# Reshaping a Nanobody Loop on a DUF1488 Family Protein

The surface to be covered is a shallow, mixed patch. On one side, a helix presents Asp41, Ala42, Ala45, Arg46 and Tyr49. On the other, Pro3 lies in a loop and leads into a strand carrying Trp4 and Pro5. The patch is largely nonpolar, with a negative charge at Asp41 and a positive one at Arg46.

It belongs to a DUF1488 family protein from Pseudomonadota, and the binder is a nanobody. Both chains are numbered sequentially, so nanobody numbers do not follow an antibody scheme. Structures and binding outcomes alike are computer estimates; nothing here has been measured.

Target sequence: MAPWPCDGGLCFTVYVDGVRVTAHATAATLQLHFDAPNPGDAALARAFYAHIERLQVEAVARYRLHPNAERKVHVTGLPMT

Starting nanobody sequence: QVQLQESGGGLVQAGGSLRLSCAASGSSFSIDKMGWYRQAPGKEREQVAGILSDGTINYADSVKGRFTISRDNDTVYLQMNSLKPEDTAVYYCAARVRFSSNGPVLLGYWGQGTQVTVSS

Here is the predicted structure of the unmutated complex.
Amino acid sequence: MAPWPCDGGLCFTVYVDGVRVTAHATAATLQLHFDAPNPGDAALARAFYAHIERLQVEAVARYRLHPNAERKVHVTGLPMT
Amino acid sequence: QVQLQESGGGLVQAGGSLRLSCAASGSSFSIDKMGWYRQAPGKEREQVAGILSDGTINYADSVKGRFTISRDNDTVYLQMNSLKPEDTAVYYCAARVRFSSNGPVLLGYWGQGTQVTVSS
Repeated sequence: MAPWPCDGGLCFTVYVDGVRVTAHATAATLQLHFDAPNPGDAALARAFYAHIERLQVEAVARYRLHPNAERKVHVTGLPMT
Repeated sequence: QVQLQESGGGLVQAGGSLRLSCAASGSSFSIDKMGWYRQAPGKEREQVAGILSDGTINYADSVKGRFTISRDNDTVYLQMNSLKPEDTAVYYCAARVRFSSNGPVLLGYWGQGTQVTVSS
């Protein structure tokens, strides 16, 4: 499923133990930690696809630490890995 | 970067028809797929119909034979015939955009939605 612009970054879907979870990576996180050169849609999308495995692993790990009824997770700050 | 504008929703009696339109605007990339999704109260958003750039079309089983998707450049249409109360939902236009250059970089865009209400 392709990522989409949301809340000043990109949203994407991951599955955590069979649960559909919406992950959010801010433009700031993508620029600071995932090599996006600017906050434009194309730059954020390219950073997402260049680091898709890292972003998915990070989202899954963060959701497992704090599962919630909204089925949402934020990938912010330094990667846990 | 890409904006989607839906129109054509409204209130209609069962058995009636509506035609939805969605115009995409933006620059310097191609639209890989356009389509329609809907969300009824208390339900998850579901795909209704999609059309790929190569002309491939798909429909949800619940609308086959009643709904027709078509596309003219960056505008997509949904002709909805034989409407049922079960078709009541907010209908969303969606576009999957491919940015040029290195590899298949895809980004999804959504319209704001248009209400379709089918009364008995």

The nanobody's third variable loop, CDR3, makes most of the contact. Its Phe99 rests on Ala42, Val105 lies along Ala45, Arg46 and Tyr49, and Leu107 sits among Pro3, Trp4, Pro5, Asp41 and Ala45. Tyr109 touches Pro5 and hydrogen-bonds to Asp41. The backbones of Leu106 and Gly108 bond to Tyr49 and Pro3, while framework residue Trp110 meets Trp4. This is the first working design.

## L107S

What happens when the leucine at binder position 107 becomes a small, polar serine?

The mutation is predicted to bind worse, so Leu107 stays. Leucine touches Pro3, Trp4, Pro5, Asp41 and Ala45; the model finds no dependable placement for Ser107. A likely reason is the loss of nonpolar bulk from a mostly nonpolar setting.

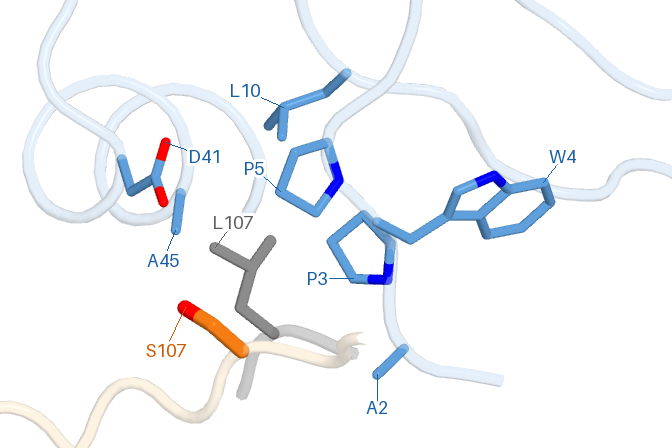
L107S laid onto the earlier design's pose, with the old side chain gray, the new one orange, and target residues including Pro3, Trp4, Pro5, Asp41 and Ala45 blue. Throughout, dashed lines are the polar contacts of just the one model drawn; the description keeps to bonds found in a majority of the models.

## L107E

Would a longer side chain with a negative charge, glutamate, suit position 107?

Predicted affinity is lower, and the working design is unchanged. Leucine's contacts with the prolines, Trp4, Asp41 and Ala45 have no reliable replacement, because Glu107 is not placed with confidence. Its charge matches that of nearby Asp41, so repulsion may contribute.

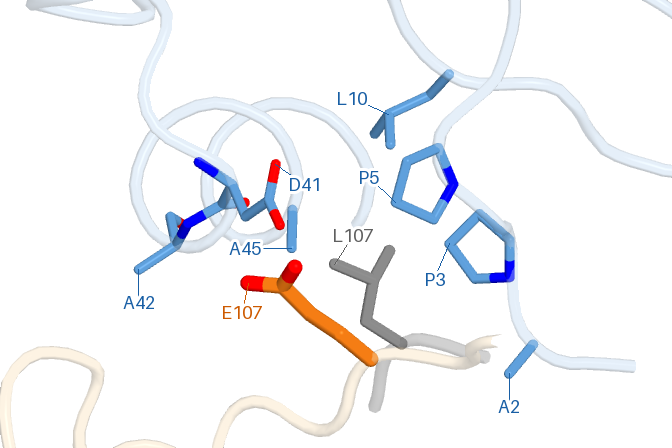
L107E laid onto the earlier design's pose, near target residues Pro3, Pro5, Asp41, Ala42 and Ala45.

## L107D

Does the shorter acid, aspartate, fare differently at the same position?

It does not: the modelled interaction gets weaker, and leucine is kept. Again the new side chain has no trustworthy position beside the surface that Leu107 covered. Aspartate is both charged and smaller than leucine, a plausible double handicap next to Asp41 and the nonpolar residues.

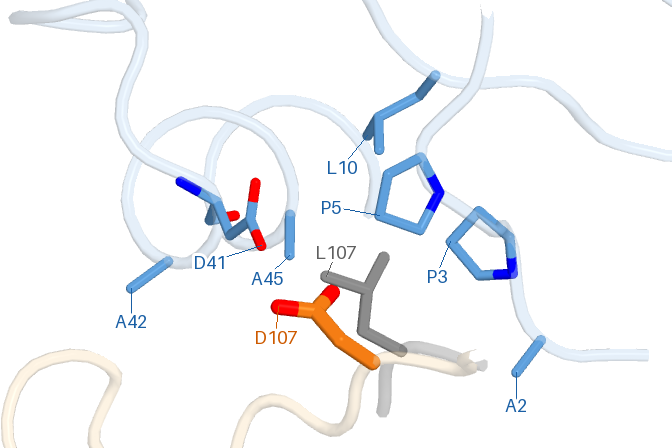
L107D laid onto the earlier design's pose, near target residues Pro3, Pro5, Asp41, Ala42 and Ala45.

## L106V

One position earlier, what does trimming leucine to valine do?

This mutation is predicted to boost binding, and L106V is carried forward. The listed contact is the same before and after: the backbone of residue 106 hydrogen-bonds to Tyr49. The contacts therefore do not explain the gain.

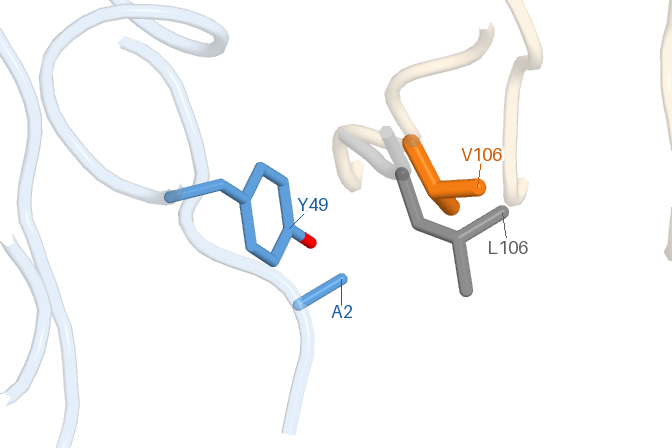
L106V in close-up, with target residues Ala2 and Tyr49.

## G103L/G108P

Can two loop glycines be replaced at once, one by leucine and the other by proline?

Predicted affinity is about the same, so neither mutation is adopted. Leu103 keeps the backbone bond to Arg46 and adds side-chain contact with it. Pro108 gives up Gly108's backbone bond to Pro3 and touches Trp4 instead. Nearby, Ser101 swaps a backbone bond to Arg46 for a side-chain one, Asn102 loses its backbone bond there, and Val105 no longer touches Arg46. These gains and losses may roughly cancel.

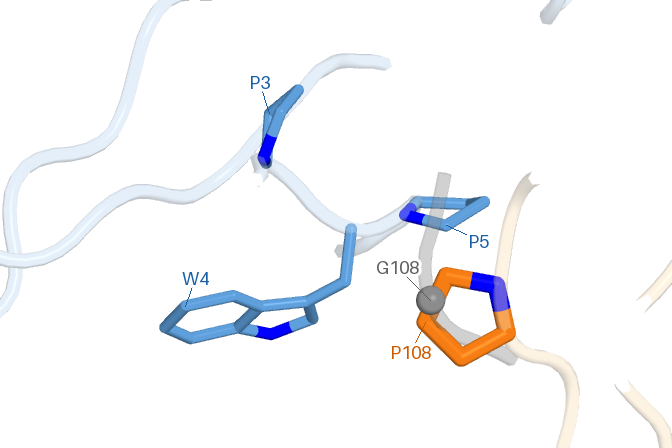
G108P in close-up, with target residues Pro3, Trp4 and Pro5.

## L107Y

If position 107 touches so much of the target, would a large aromatic tyrosine do more there?

The mutation is predicted to bind worse, and Leu107 remains. In the working design leucine meets Pro5, Asp41 and Ala45; Tyr107 keeps those and adds Pro3, Trp4 and Leu10, while Phe99 gains Asp41. However, Ser101, Asn102 and Gly103 all lose their backbone bonds to Arg46. Tyrosine's extra size may be costing the loop those bonds.

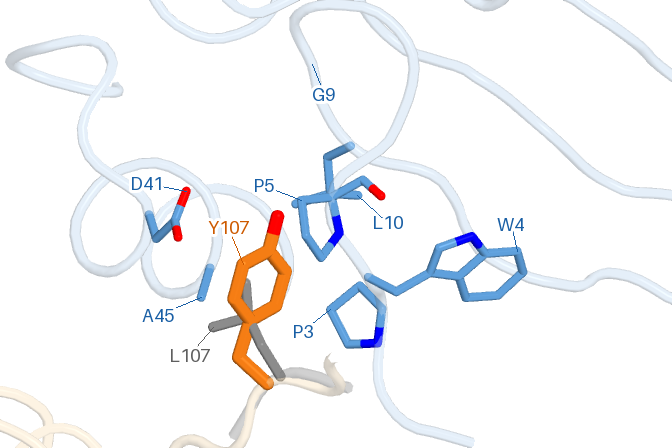
L107Y in close-up, with target residues including Pro3, Trp4, Pro5, Leu10, Asp41 and Ala45.

## S100Y

What if the large aromatic residue goes to position 100 instead, in place of serine?

Little changes: predicted affinity is about level, and the mutation is not carried forward. Ser100 only grazes Arg46, and Tyr100 has no lasting contact with the target. With so little at stake on either side, a flat result is unsurprising.

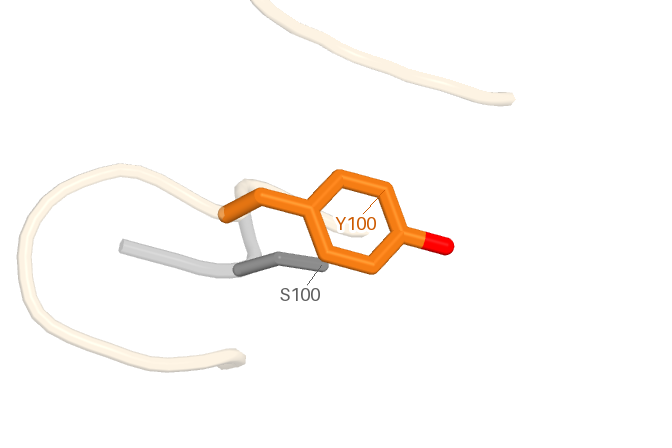
S100Y in close-up, where no target residue is close enough to be drawn.

## L107P

Proline is nonpolar, like leucine. Is that enough at position 107?

Predicted affinity is much lower, and leucine is retained. Its contacts with Pro5, Asp41 and Ala45 give way to a residue the model cannot place reliably. Proline is smaller and more rigid than leucine, so nonpolar character alone seems insufficient.

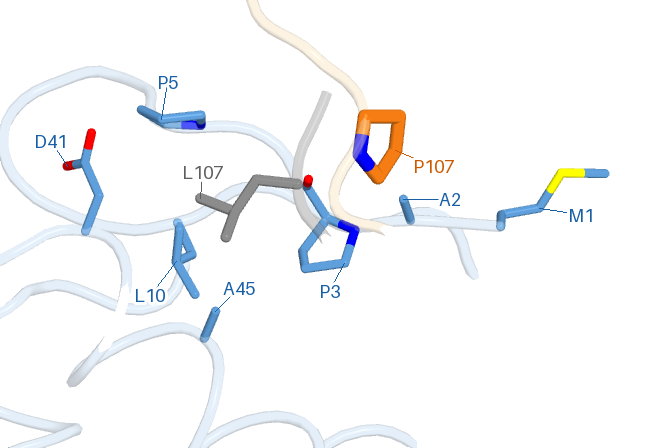
L107P laid onto the earlier design's pose, near target residues including Pro3, Pro5, Leu10, Asp41 and Ala45.

## S100D/L107H

How does the loop respond to an acid at position 100 together with histidine at 107?

The pair is predicted to diminish binding severely, and the working design stands. Neither new residue has a dependable placement. Ser100 had little contact to lose, whereas Leu107 touched Pro5, Asp41 and Ala45. Replacing leucine with a more polar ring may hurt, but this trial cannot separate the two mutations.

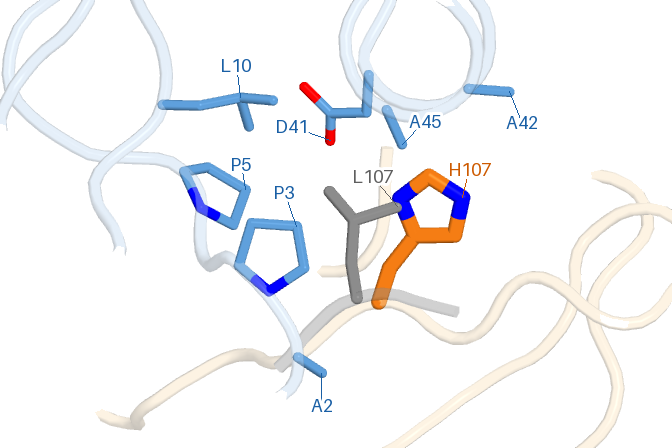
L107H laid onto the earlier design's pose, near target residues Pro3, Pro5, Leu10, Asp41 and Ala45.

## Y109T

Tyrosine and threonine both carry a hydroxyl group. Can threonine stand in at position 109?

The modelled interaction gets far weaker, so Tyr109 stays. Tyrosine rests against Pro5 and Asp41 and hydrogen-bonds to Asp41; Thr109 has no confident position from which to do either. The likely loss is the aromatic bulk that threonine lacks.

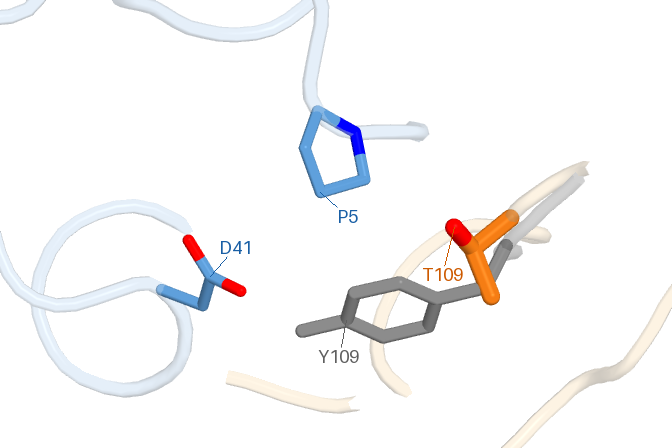
Y109T laid onto the earlier design's pose, near target residues Pro5 and Asp41.

## S100P/S101G

What follows when the two neighboring serines become proline and glycine?

The pair is predicted to bind better, and both mutations join the working design. Pro100 gains a backbone bond to Arg46, while Gly101 loses the one Ser101 had, as do Asn102 and Gly103. Meanwhile Leu107 newly reaches Pro3 and Leu10. That added nonpolar contact may outweigh the lost bonds, though the mutations were not tested apart.

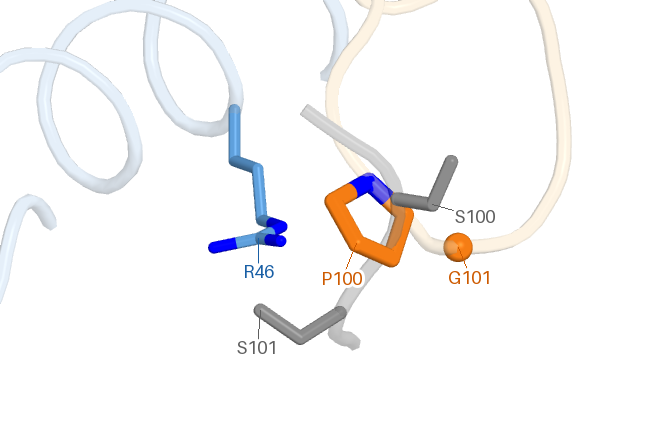
S100P and S101G in close-up, with target residue Arg46.

## R96L/V105W

Now a charged arginine becomes leucine at position 96, and valine becomes tryptophan at 105. Does the loop benefit?

Predicted affinity is higher, and both mutations are carried forward. Leu96 merely brushes Ala2, where Arg96 had no steady contact. Trp105 keeps Val105's contacts with Arg46 and Tyr49 but not Ala45. Phe99 also gains Asp41, and Pro104 gains Tyr49. Tryptophan's broad aromatic surface may help beside Tyr49, but the credit cannot be divided.

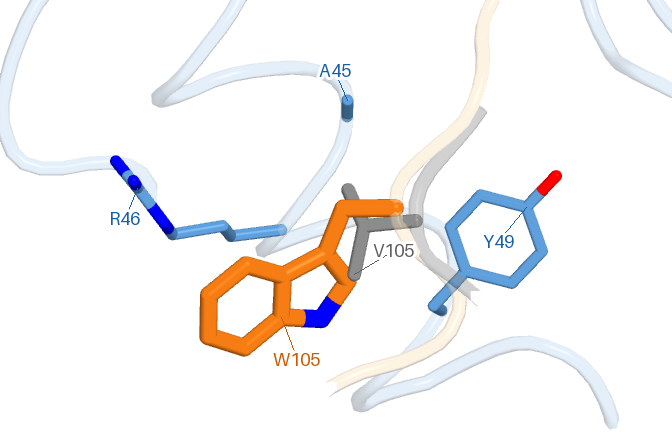
V105W in close-up, with target residues Ala45, Arg46 and Tyr49.

## P100Q/L107I

Would a polar glutamine at 100 work alongside isoleucine, leucine's close relative, at 107?

This pair is predicted to bind worse, and neither mutation is kept. Gln100 lacks Pro100's backbone bond to Arg46. Ile107 still touches Pro5, Asp41 and Ala45 but loses Pro3 and Leu10. Phe99 also parts from Asp41, and Pro104 from Tyr49. The reduced contact fits the result without showing which mutation is responsible.

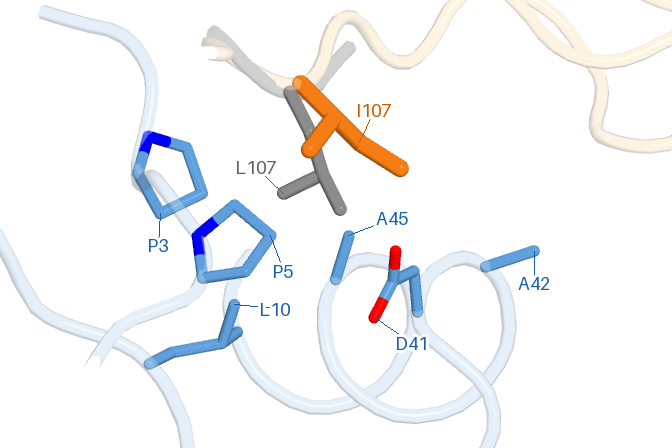
L107I in close-up, with target residues Pro3, Pro5, Leu10, Asp41, Ala42 and Ala45.

## P100A/G108T/Y109R

Asp41 is negative, so could a positive arginine at 109 serve, with alanine at 100 and threonine at 108?

The trio is predicted to bind far worse, leaving the working design as it was. Arg109 does form a salt bridge with Asp41 and still touches Pro5, and Thr108 keeps the backbone bond to Pro3. Ala100, however, only skims Arg46, losing proline's backbone bond. Arginine also lacks tyrosine's aromatic ring, which may matter, but the contacts do not fully account for so large a drop.

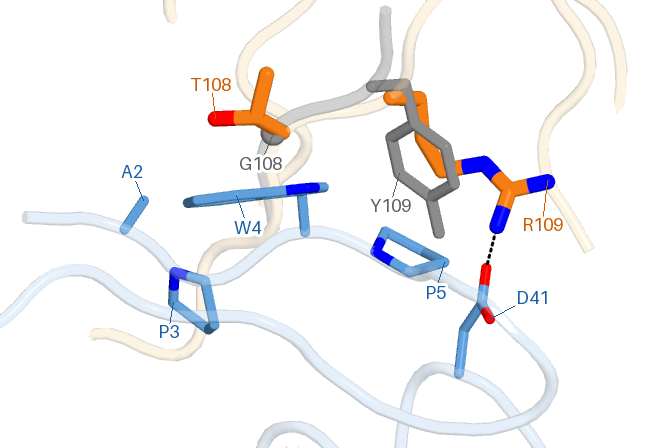
G108T and Y109R in close-up, with target residues Ala2, Pro3, Trp4, Pro5 and Asp41.

## F99R/P104W

What if position 99 takes a positive charge while position 104 takes a tryptophan?

Predicted affinity falls sharply, and both mutations are dropped. Phe99 had covered Asp41, Ala42 and Ala45, and Pro104 had touched Tyr49; neither replacement is placed with confidence. Charged arginine is probably a poor substitute for phenylalanine against the alanines, although the tryptophan may share the blame.

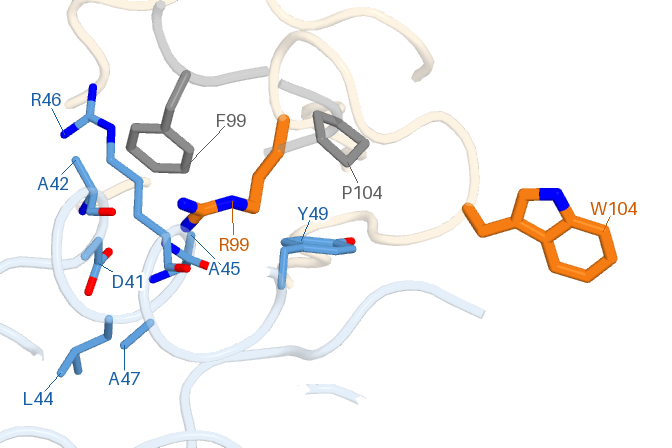
F99R and P104W laid onto the earlier design's pose, near target residues including Asp41, Ala42, Ala45, Arg46 and Tyr49.

## F99L

Can position 99 stay nonpolar but give up its ring, with leucine replacing phenylalanine?

On its own, this mutation is predicted to bind worse, and Phe99 remains. Leu99 holds on to Ala42 and picks up Arg46, but loses Asp41 and Ala45. Pro104 also leaves Tyr49, and Leu107 leaves Leu10. Leucine's smaller size may leave part of the surface less well covered.

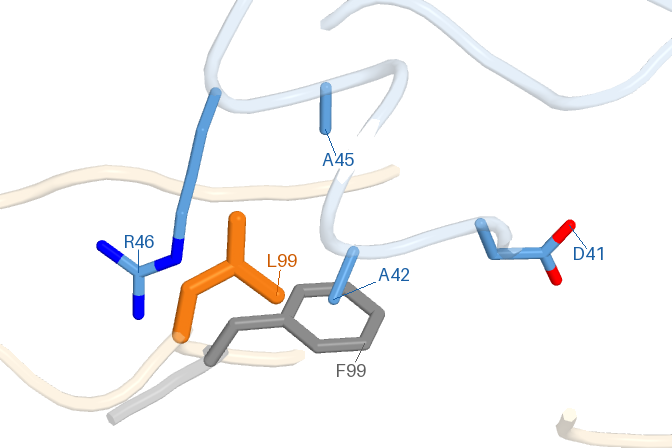
F99L in close-up, with target residues Asp41, Ala42, Ala45 and Arg46.

## F99L/N102L/L107I

Does F99L behave differently when Asn102 becomes leucine and Leu107 becomes isoleucine at the same time?

It does: the trio is predicted to bind far better, and all three mutations are adopted. Leu99 touches Asp41 and Ala42, Ile107 keeps Pro5, Asp41 and Ala45, and Leu102 covers Ala45 and Arg46, where Asn102 had no steady contact. The backbones of Gln1 and Gly101 gain bonds to Asp41 and Arg46. In exchange, Pro100 loses its bond to Arg46, Pro104 its contact with Tyr49, and Trp105 its contact with Arg46. New nonpolar cover from Leu102 may help, but N102L was never tried alone.

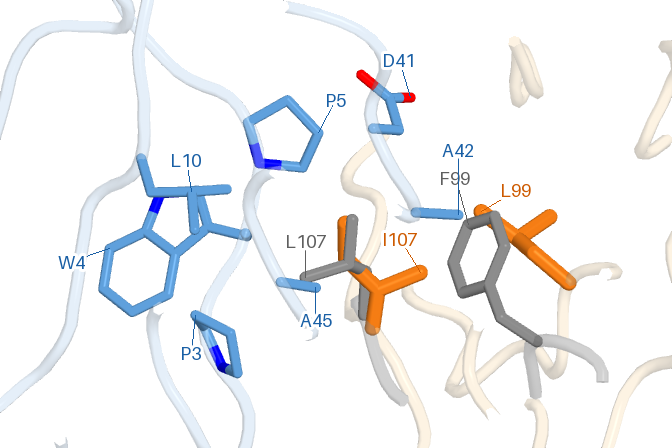
F99L and L107I in close-up, with target residues Pro3, Trp4, Pro5, Leu10, Asp41, Ala42 and Ala45.

## The final design

This last working design is the best overall, with a predicted affinity far higher than the start. It carries R96L, F99L, S100P, S101G, N102L, V105W, L106V and L107I.

Final nanobody sequence: QVQLQESGGGLVQAGGSLRLSCAASGSSFSIDKMGWYRQAPGKEREQVAGILSDGTINYADSVKGRFTISRDNDTVYLQMNSLKPEDTAVYYCAALVRLPGLGPWVIGYWGQGTQVTVSS

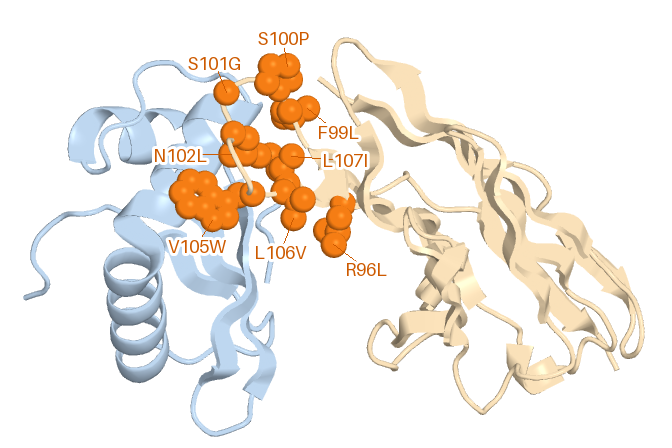
The whole final complex, with the target pale blue, the binder pale orange, and side chains that differ from the start shown as orange spheres.

## What this target wants from a binder

The predictions favor a mostly nonpolar loop, anchored by a few polar contacts. Position 107 needs a branched, nonpolar side chain against Pro5, Asp41 and Ala45. Leucine serves well, and isoleucine appears in the best design, though it also appeared in a weaker pair. Serine, acids, tyrosine and proline are best avoided there; histidine looks doubtful, having been tried only with S100D.

Position 109 favors tyrosine, which combines contact with Pro5 and a hydrogen bond to Asp41. Threonine fails in the predictions, and arginine's salt bridge did not rescue the combination that contained it.

Leucines at 99 and 102 work together with Ile107 over Asp41, Ala42, Ala45 and Arg46. That is a lesson about the set, since F99L alone is predicted to be worse. Tryptophan at 105 suits Tyr49, with the caveat that it arrived with R96L. Valine is favored at 106, for reasons the contacts do not reveal.

Backbone bonds matter too: residue 106 to Tyr49, Gly108 to Pro3, and Gly101 to Arg46. Two framework residues, never mutated, also contribute to the final model: Trp110 rests on Trp4, and Glu44 forms salt bridges with Arg20 and Arg71. An acid thus looks useful beside those arginines, but not at position 107, close to Asp41.